# A nanobody against a Micromonospora sigma factor

Target, a Micromonospora sigma factor or one domain of it: MDEDERARLAEFVGSRTPALMRVAYLLTGDRNAAEDLFQSALARTIPKWETIRHADPEGYLRVVMYREQISWWRRLHGGSATDAAPR

Starting nanobody: QVQLVESGGGLVQAGGSLRLSCAASGRTIILYPMAWFRQAPGKEREFVAAVGIAGITDYADSVKGRFTISRDNAKNTVFLQMNSLKPEDTAVYYCAADLGSTRRRTSSAYDYWGQGTQVTVSS

In silico complex, binder last:
Amino acid sequence: MDEDERARLAEFVGSRTPALMRVAYLLTGDRNAAEDLFQSALARTIPKWETIRHADPEGYLRVVMYREQISWWRRLHGGSATDAAPR
Amino acid sequence: QVQLVESGGGLVQAGGSLRLSCAASGRTIILYPMAWFRQAPGKEREFVAAVGIAGITDYADSVKGRFTISRDNAKNTVFLQMNSLKPEDTAVYYCAADLGSTRRRTSSAYDYWGQGTQVTVSS
């Protein structure tokens, strides 16, 4: 990522973090967990930034955060959900 | 790789203020928690303040209310505004970056460090 790309990414993050953190907080219920979720989603976005920035980067990030939170929830509860018949 | 360079240290009277800067190069800091630590002669390096990627902050009790950490991702820079300085704030201040996690208070959690900037608070 060159300097111009970094500057554009930083500008996007600076303007959209309040809205994206609100979504992350609604998903997690905890401010620190929300920051973790946002960080994880942003890390997945950076390799694709040049493609995504010309479409809907905020929408992409919301979808990623949603998918990751569902995946985290599944890992917390997933061990017991697959047994349909105990006897 | 990331390189961190602190600046803004100096000699100041008790009750005074200083603003430290930490300029990062080689990598954007946008993904990384950033922190300030300090070390006085003969003492262990201690946590001062940290800021996460979304701006959530954490402060050591000894500096809470007097020091403010902030980040400017566009300038790739982290700041420490230090107000109401006391002689016990005298130390070398280090900027640190954690490339793999959220804000942490332990120095071993941080992968990259600056060379430090001296702050001396006289009575």

Residues are numbered sequentially along each chain, without an antibody numbering scheme. All structures and binding effects described here came from computational prediction, and none was measured in a laboratory.

The site lay on the target's helices. Binder CDR1 met a largely hydrophobic surface, with Thr28 against target Arg6, Ile30 against Leu9, Ala10 and Val13, and Leu31 against Leu42, Ala43 and Ile46. In CDR2, binder Ile53, Ala54 and Ile56 gathered around target Glu35, between them also touching Met21, Arg31, Phe38 and Gln39. In CDR3, binder Arg103 formed a salt bridge with target Glu35.

Each variant was built on the baseline, the best design up to that point, and compared with it.

## CDR1 and its neighbours

With Thr28Tyr, predicted binding went up. Threonine had rested on target Arg6, whereas tyrosine packed against Met1 and Ile46, so the larger ring probably reached more hydrophobic surface. A hydrogen bond to target Glu35 was lost at binder Ile53 and gained at Thr102. This variant became the baseline.

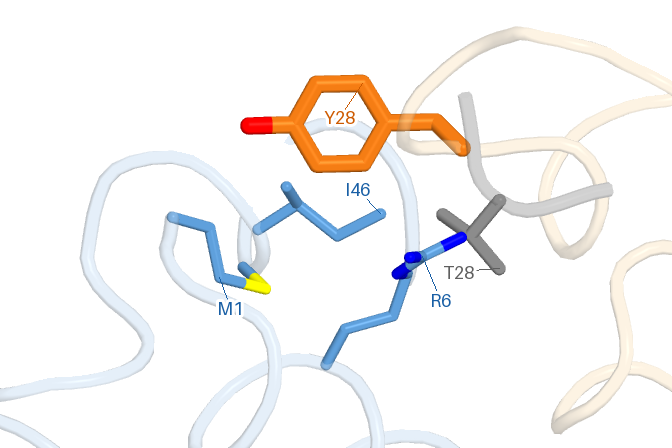
Thr28Tyr with target Met1, Arg6 and Ile46, showing the old side chain in gray, the new one in orange and target residues in blue. Dashes in these pictures mark polar contacts in a single prediction; only those that persist from model to model count as bonds in the text.

With Tyr28Ser/Leu31Ile/Ala54Asn included, the binder was predicted to fall far short of the baseline. No reliable pose emerged. The changes removed the ring, reshaped the leucine beside target Leu42 and Ile46, and put a larger, polar group near Met21, but their effects could not be separated.

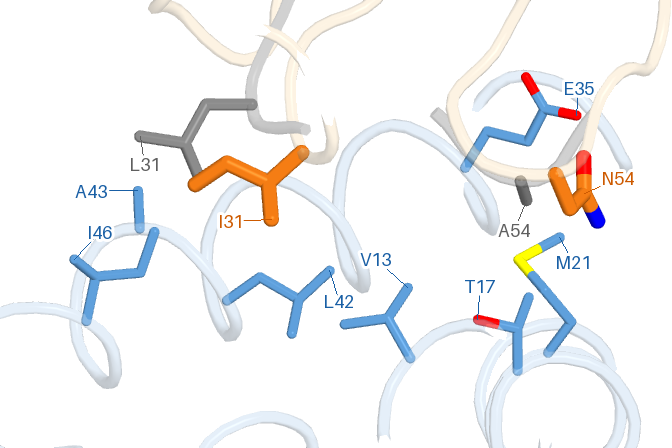
Leu31Ile and Ala54Asn with target Met21, Glu35, Leu42 and Ile46.

## CDR2 and CDR3 around target Glu35

The Ile56Tyr form performed worse than the baseline in the prediction. Tyrosine kept isoleucine's contacts with target Arg31 and Glu35 and added Met21, while binder Thr102 came away from target Asp36. The extra bulk may have disturbed the neighbouring fit.

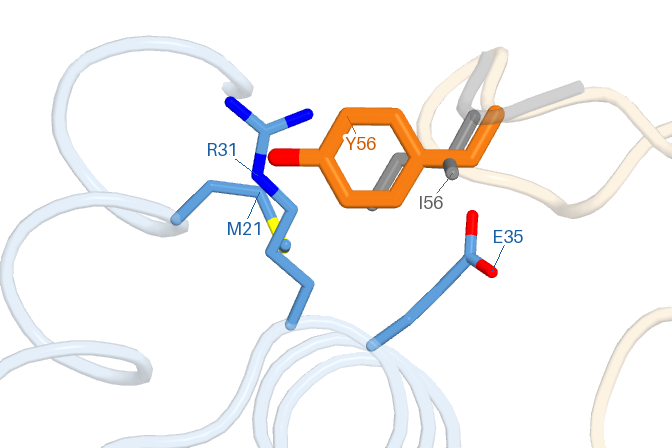
Ile56Tyr with target Met21, Arg31 and Glu35.

Introduced into the baseline, Ile56Val produced a predicted gain in binding. Valine still touched target Arg31 and Glu35, and added Asn32 and a backbone hydrogen bond to Glu35. Losing a carbon perhaps let the loop sit closer. Binder Tyr28 gained packing on target Ala7 and Ala10 and a hydrogen bond to Glu3, though binder Thr102 lost its bond to Glu35. The change was carried forward.

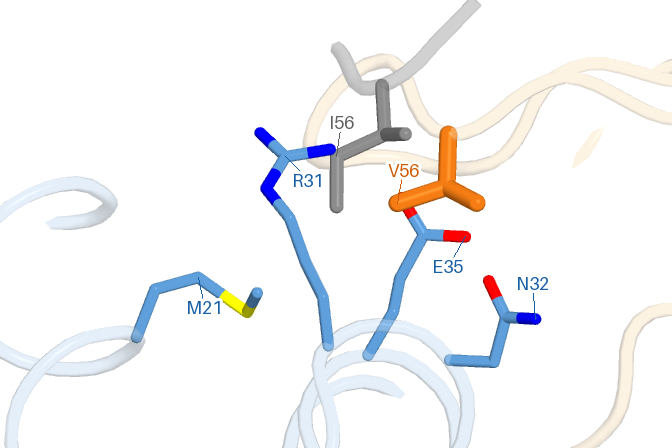
Ile56Val with target Met21, Arg31, Asn32 and Glu35.

With Ala54Leu, computed binding dropped sharply. Alanine had nestled against target Met21 and Glu35, its backbone hydrogen-bonded to Arg31 and Glu35. The leucine variant could not be placed with confidence, suggesting too little room for a larger side chain.

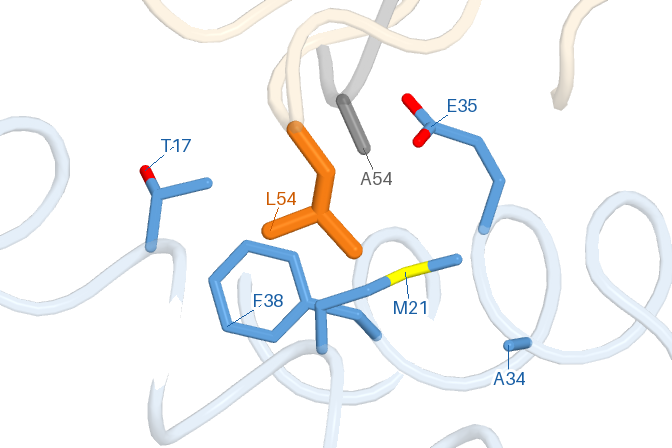
Ala54Leu with target Thr17, Met21, Glu35 and Phe38.

Carrying Thr102Asp, the binder was expected to underperform the baseline. This CDR3 threonine had only grazed target Asp36 and Gln39, and aspartate grazed Gln39 alone. Despite new contacts elsewhere, target Glu35 lost its packing with binder Ala54 and its bond to the Gly55 backbone. Negative charge near the target's Glu35 and Asp36 was a plausible cause.

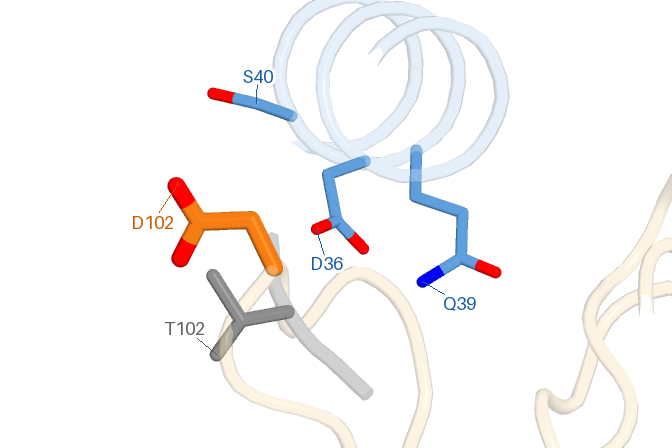
Thr102Asp with target Asp36, Gln39 and Ser40.

Against the target, the modelled Ala54Glu form did far worse than the baseline, and its placement was uncertain. Glutamate would have brought both bulk and like charge next to target Glu35. Since neutral leucine had also fared badly, size alone may have been enough.

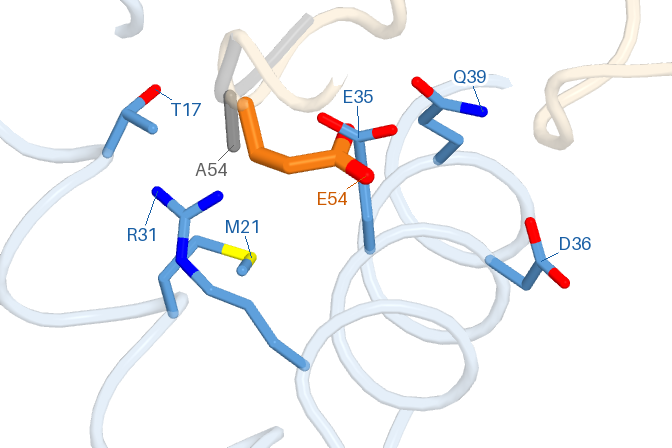
Ala54Glu laid onto the earlier design's pose, with target Met21, Arg31 and Glu35.

Gly26Tyr/Gly52Ser/Val56Tyr produced a large predicted loss in binding. Gly26 had brushed target Arg6, but its replacement found no lasting partner. Ser52 turned a glancing contact with target Glu35 into a hydrogen bond, while Tyr56 traded valine's backbone bond and Asn32 contact for Met21. The pose shifted, and binder Tyr28 left target Glu3, Ala7 and Ala10. Only tyrosine at position 56 had been tried alone, also unfavorably.

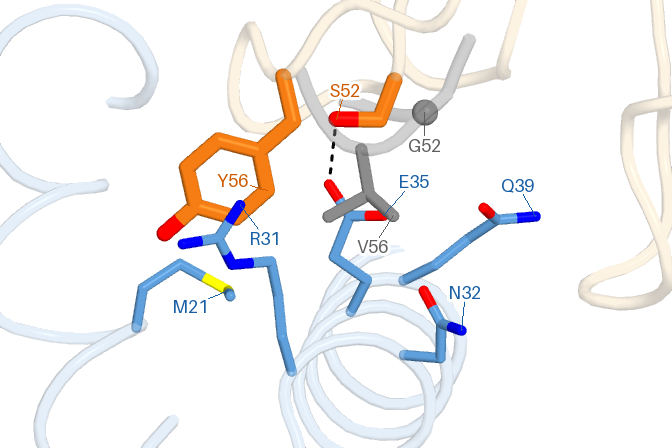
Val56Tyr and Gly52Ser with target Met21, Arg31, Asn32, Glu35 and Gln39.

Predicted binding went down with Gly55Thr. The glycine backbone had hydrogen-bonded to target Glu35, which threonine scarcely reached, and binder Ala54 lost its packing there too. Branching so near the backbone may have strained the loop. A new salt bridge from binder Arg27 to target Glu3 did not make up the difference.

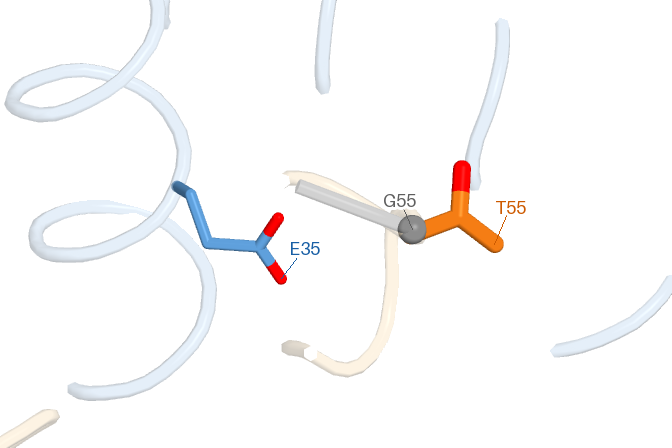
Gly55Thr with target Glu35.

With Gly55Ser, the binder was predicted to track the baseline closely. Serine preserved the backbone bond to target Glu35, consistent with room for a small, unbranched side chain. The baseline kept glycine.

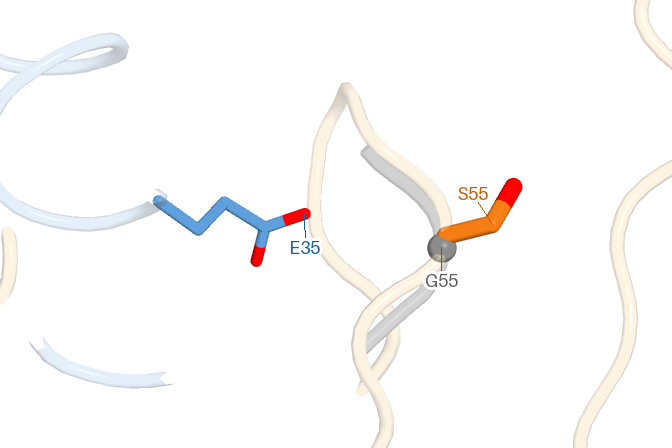
Gly55Ser with target Glu35.

## The hydrophobic surface and the loops beside it

The Leu31Phe form performed worse than the baseline in the model. Binder Leu31 by now lay against target Leu9, Ala10 and Val13. Phenylalanine gave up Val13 for Leu42 and Ile46, and binder Ile53 lost a backbone bond to target Gln39, although Arg103 gained a bond to target Asn32. The ring seemed a poorer fit despite its hydrophobicity.

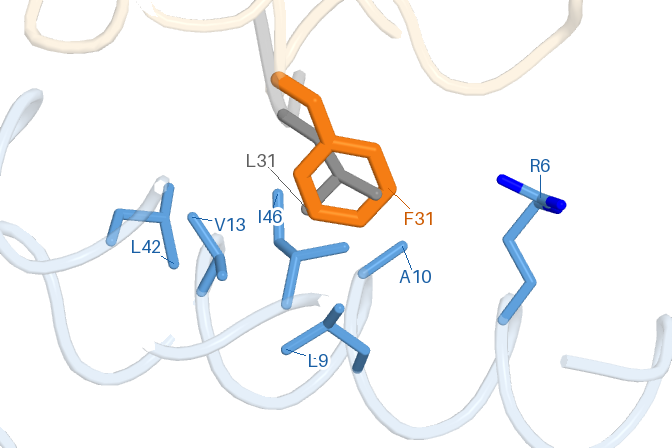
Leu31Phe with target Leu9, Ala10, Val13, Leu42 and Ile46.

Introducing Leu31Met/Val56Ala/Arg104Pro caused a steep loss in computed binding, with no dependable pose. The changes altered the side chain on target Leu9 and Val13, trimmed the valine beside Glu35, and replaced an arginine skirting Asp36 with rigid proline. Any of them could have contributed.

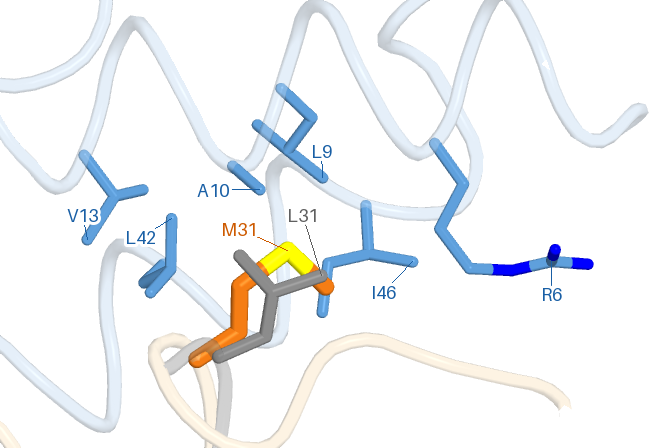
Leu31Met laid onto the earlier design's pose, with target Leu9, Ala10 and Val13.

With Gly52Lys, predicted binding fell steeply. Glycine had hardly met target Glu35 and Gln39, whereas lysine packed on Glu35 and formed a salt bridge with it. However, binder Tyr28, Leu31 and Pro33 lost contacts with target Glu3, Val13 and Gln39, respectively. Accommodating the long side chain apparently cost more than the charge pair returned.

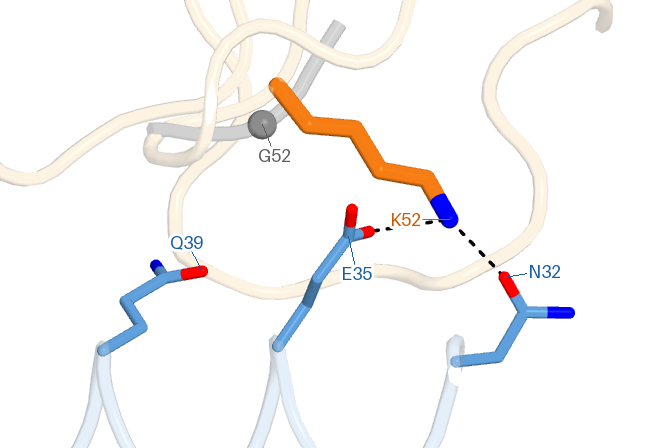
Gly52Lys with target Asn32, Glu35 and Gln39.

With Ile30Met/Gly55Tyr/Arg103Gln in place, the binder was expected to trail the baseline by a wide margin. Position 30 still packed on target Ala10, position 55 kept its backbone bond to Glu35, and position 103 had no stable contact before or after. The contacts did not explain the loss.

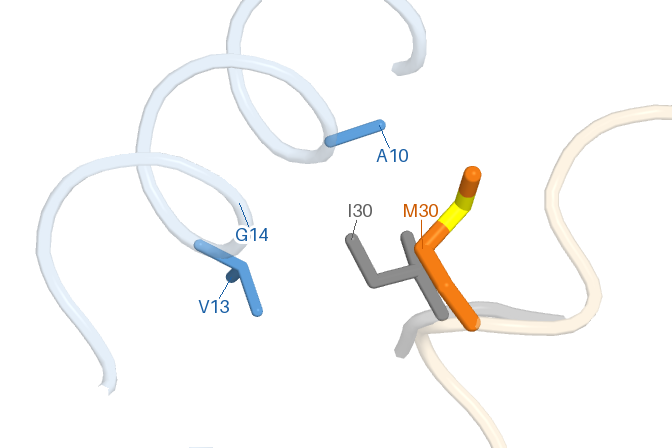
Ile30Met with target Ala10, Val13 and Gly14.

The Leu31Ile/Ile53Leu/Gly55Gln form was predicted to bind less well than the baseline. Residue 31 moved from target Leu9, Ala10 and Val13 to Leu42 and Ile46. Leu53 kept the packing on target Phe38 and Gln39, but its backbone bond switched from Gln39 to Glu35, to which Gln55 stayed bonded. Binder Tyr28 lost target Glu3, Ala7 and Ala10. CDR1 seemed to have slipped, though no single change could be blamed.

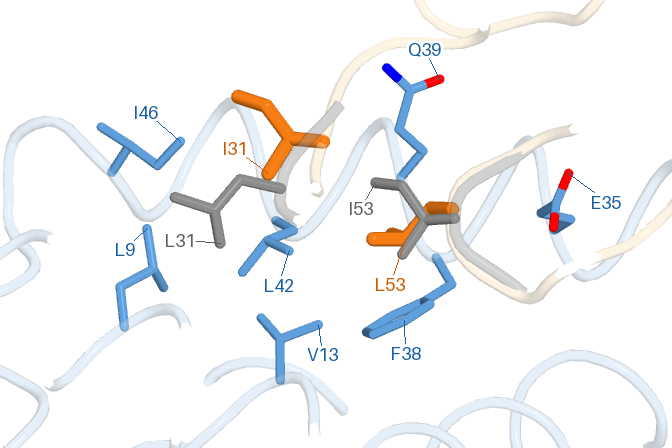
Ile53Leu and Leu31Ile with target Leu9, Val13, Phe38, Gln39, Leu42 and Ile46.

## Target Gln39 and the adjoining surface

Pro33Ser/Leu99Ser/Ser101Leu produced a gain in modelled binding. In CDR1, Ser33 hydrogen-bonded to target Gln39, where proline had only packed. In CDR3, position 99 gave up a marginal contact with target Ala43. Ser101 had just skimmed target Gln39, but leucine covered Gln39, Leu42 and Ala43 and bonded to Gln39 through its backbone. Binder Arg103 gained a salt bridge with target Asp36. Added burial and hydrogen bonding probably helped, though the credit belonged to the set, which became the baseline.

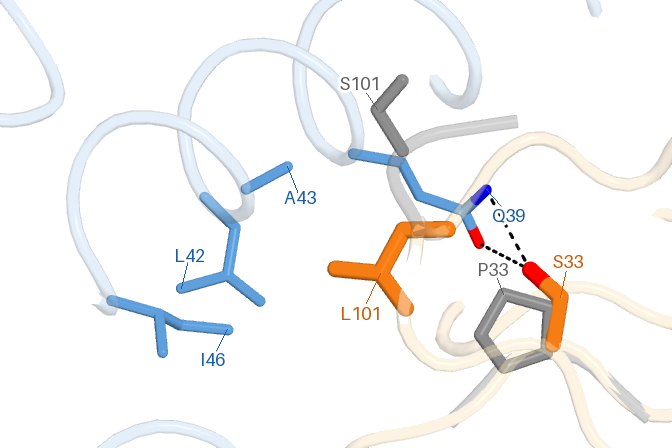
Ser101Leu and Pro33Ser, with the old binder laid onto the new pose, beside target Gln39, Leu42, Ala43 and Ile46.

With Leu31Glu, predicted binding went far down. Leucine had packed on target Leu9 and Val13, while glutamate touched only Ile46. The pose shifted, and binder Tyr28 left target Ala7 and Ala10. The hydrophobic surface probably offered nothing to offset stripping water from a charged group.

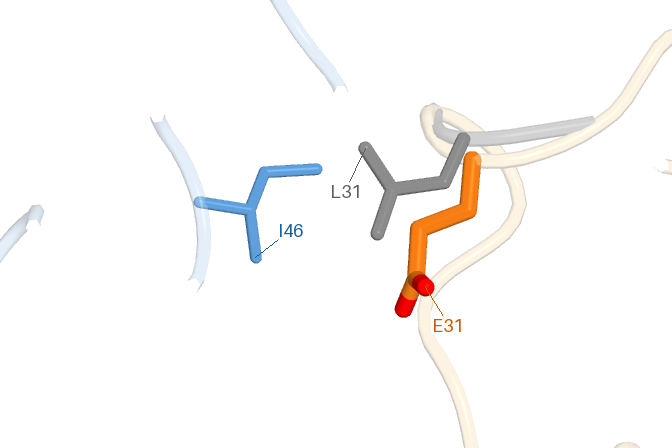
Leu31Glu, with the old binder laid onto the new pose, beside target Ile46.

## What the target favored

The best design carried Thr28Tyr/Pro33Ser/Ile56Val/Leu99Ser/Ser101Leu. It was predicted to bind far better than the starting nanobody, with a confidently modelled interface.

Final sequence: QVQLVESGGGLVQAGGSLRLSCAASGRYIILYSMAWFRQAPGKEREFVAAVGIAGVTDYADSVKGRFTISRDNAKNTVFLQMNSLKPEDTAVYYCAADSGLTRRRTSSAYDYWGQGTQVTVSS

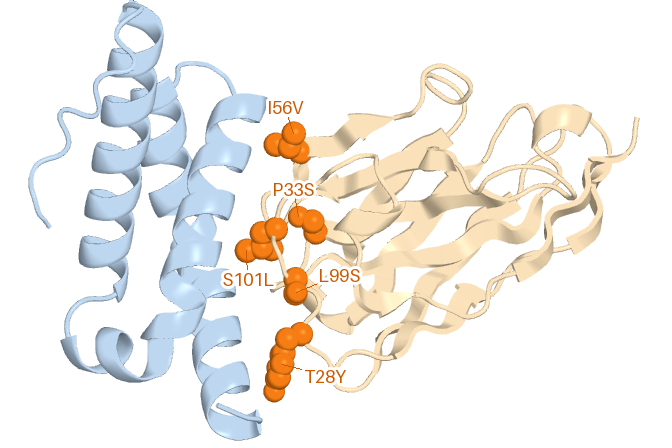
The final complex, with the target in pale blue, the binder in pale orange and the side chains that differ from the start as orange spheres.

In CDR1, the predictions favored hydrophobic cover: Tyr28 on target Ala7 and Ala10, Ile30 on Ala10 and Val13, and Leu31 on Leu9 and Val13. Leucine at position 31 outperformed both an aromatic and an acidic replacement.

In CDR2, they favored compact residues that let the backbone hydrogen-bond to target Glu35: alanine at 54, glycine or serine at 55 and valine at 56. Glycine was preferred at 52, with Ile53 packing on target Phe38 and Gln39.

Around target Gln39, they favored a hydrogen-bonding Ser33 and a hydrophobic Leu101, tested only together with Ser99. Binder Arg103 supplied positive charge for target Glu35 and Asp36.

The predictions argued against bulk at binder positions 52, 54 and 56, threonine at 55, and acidic side chains at 31, 54 and 102. Even a new salt bridge did not improve predicted binding when it came at the expense of the existing fit.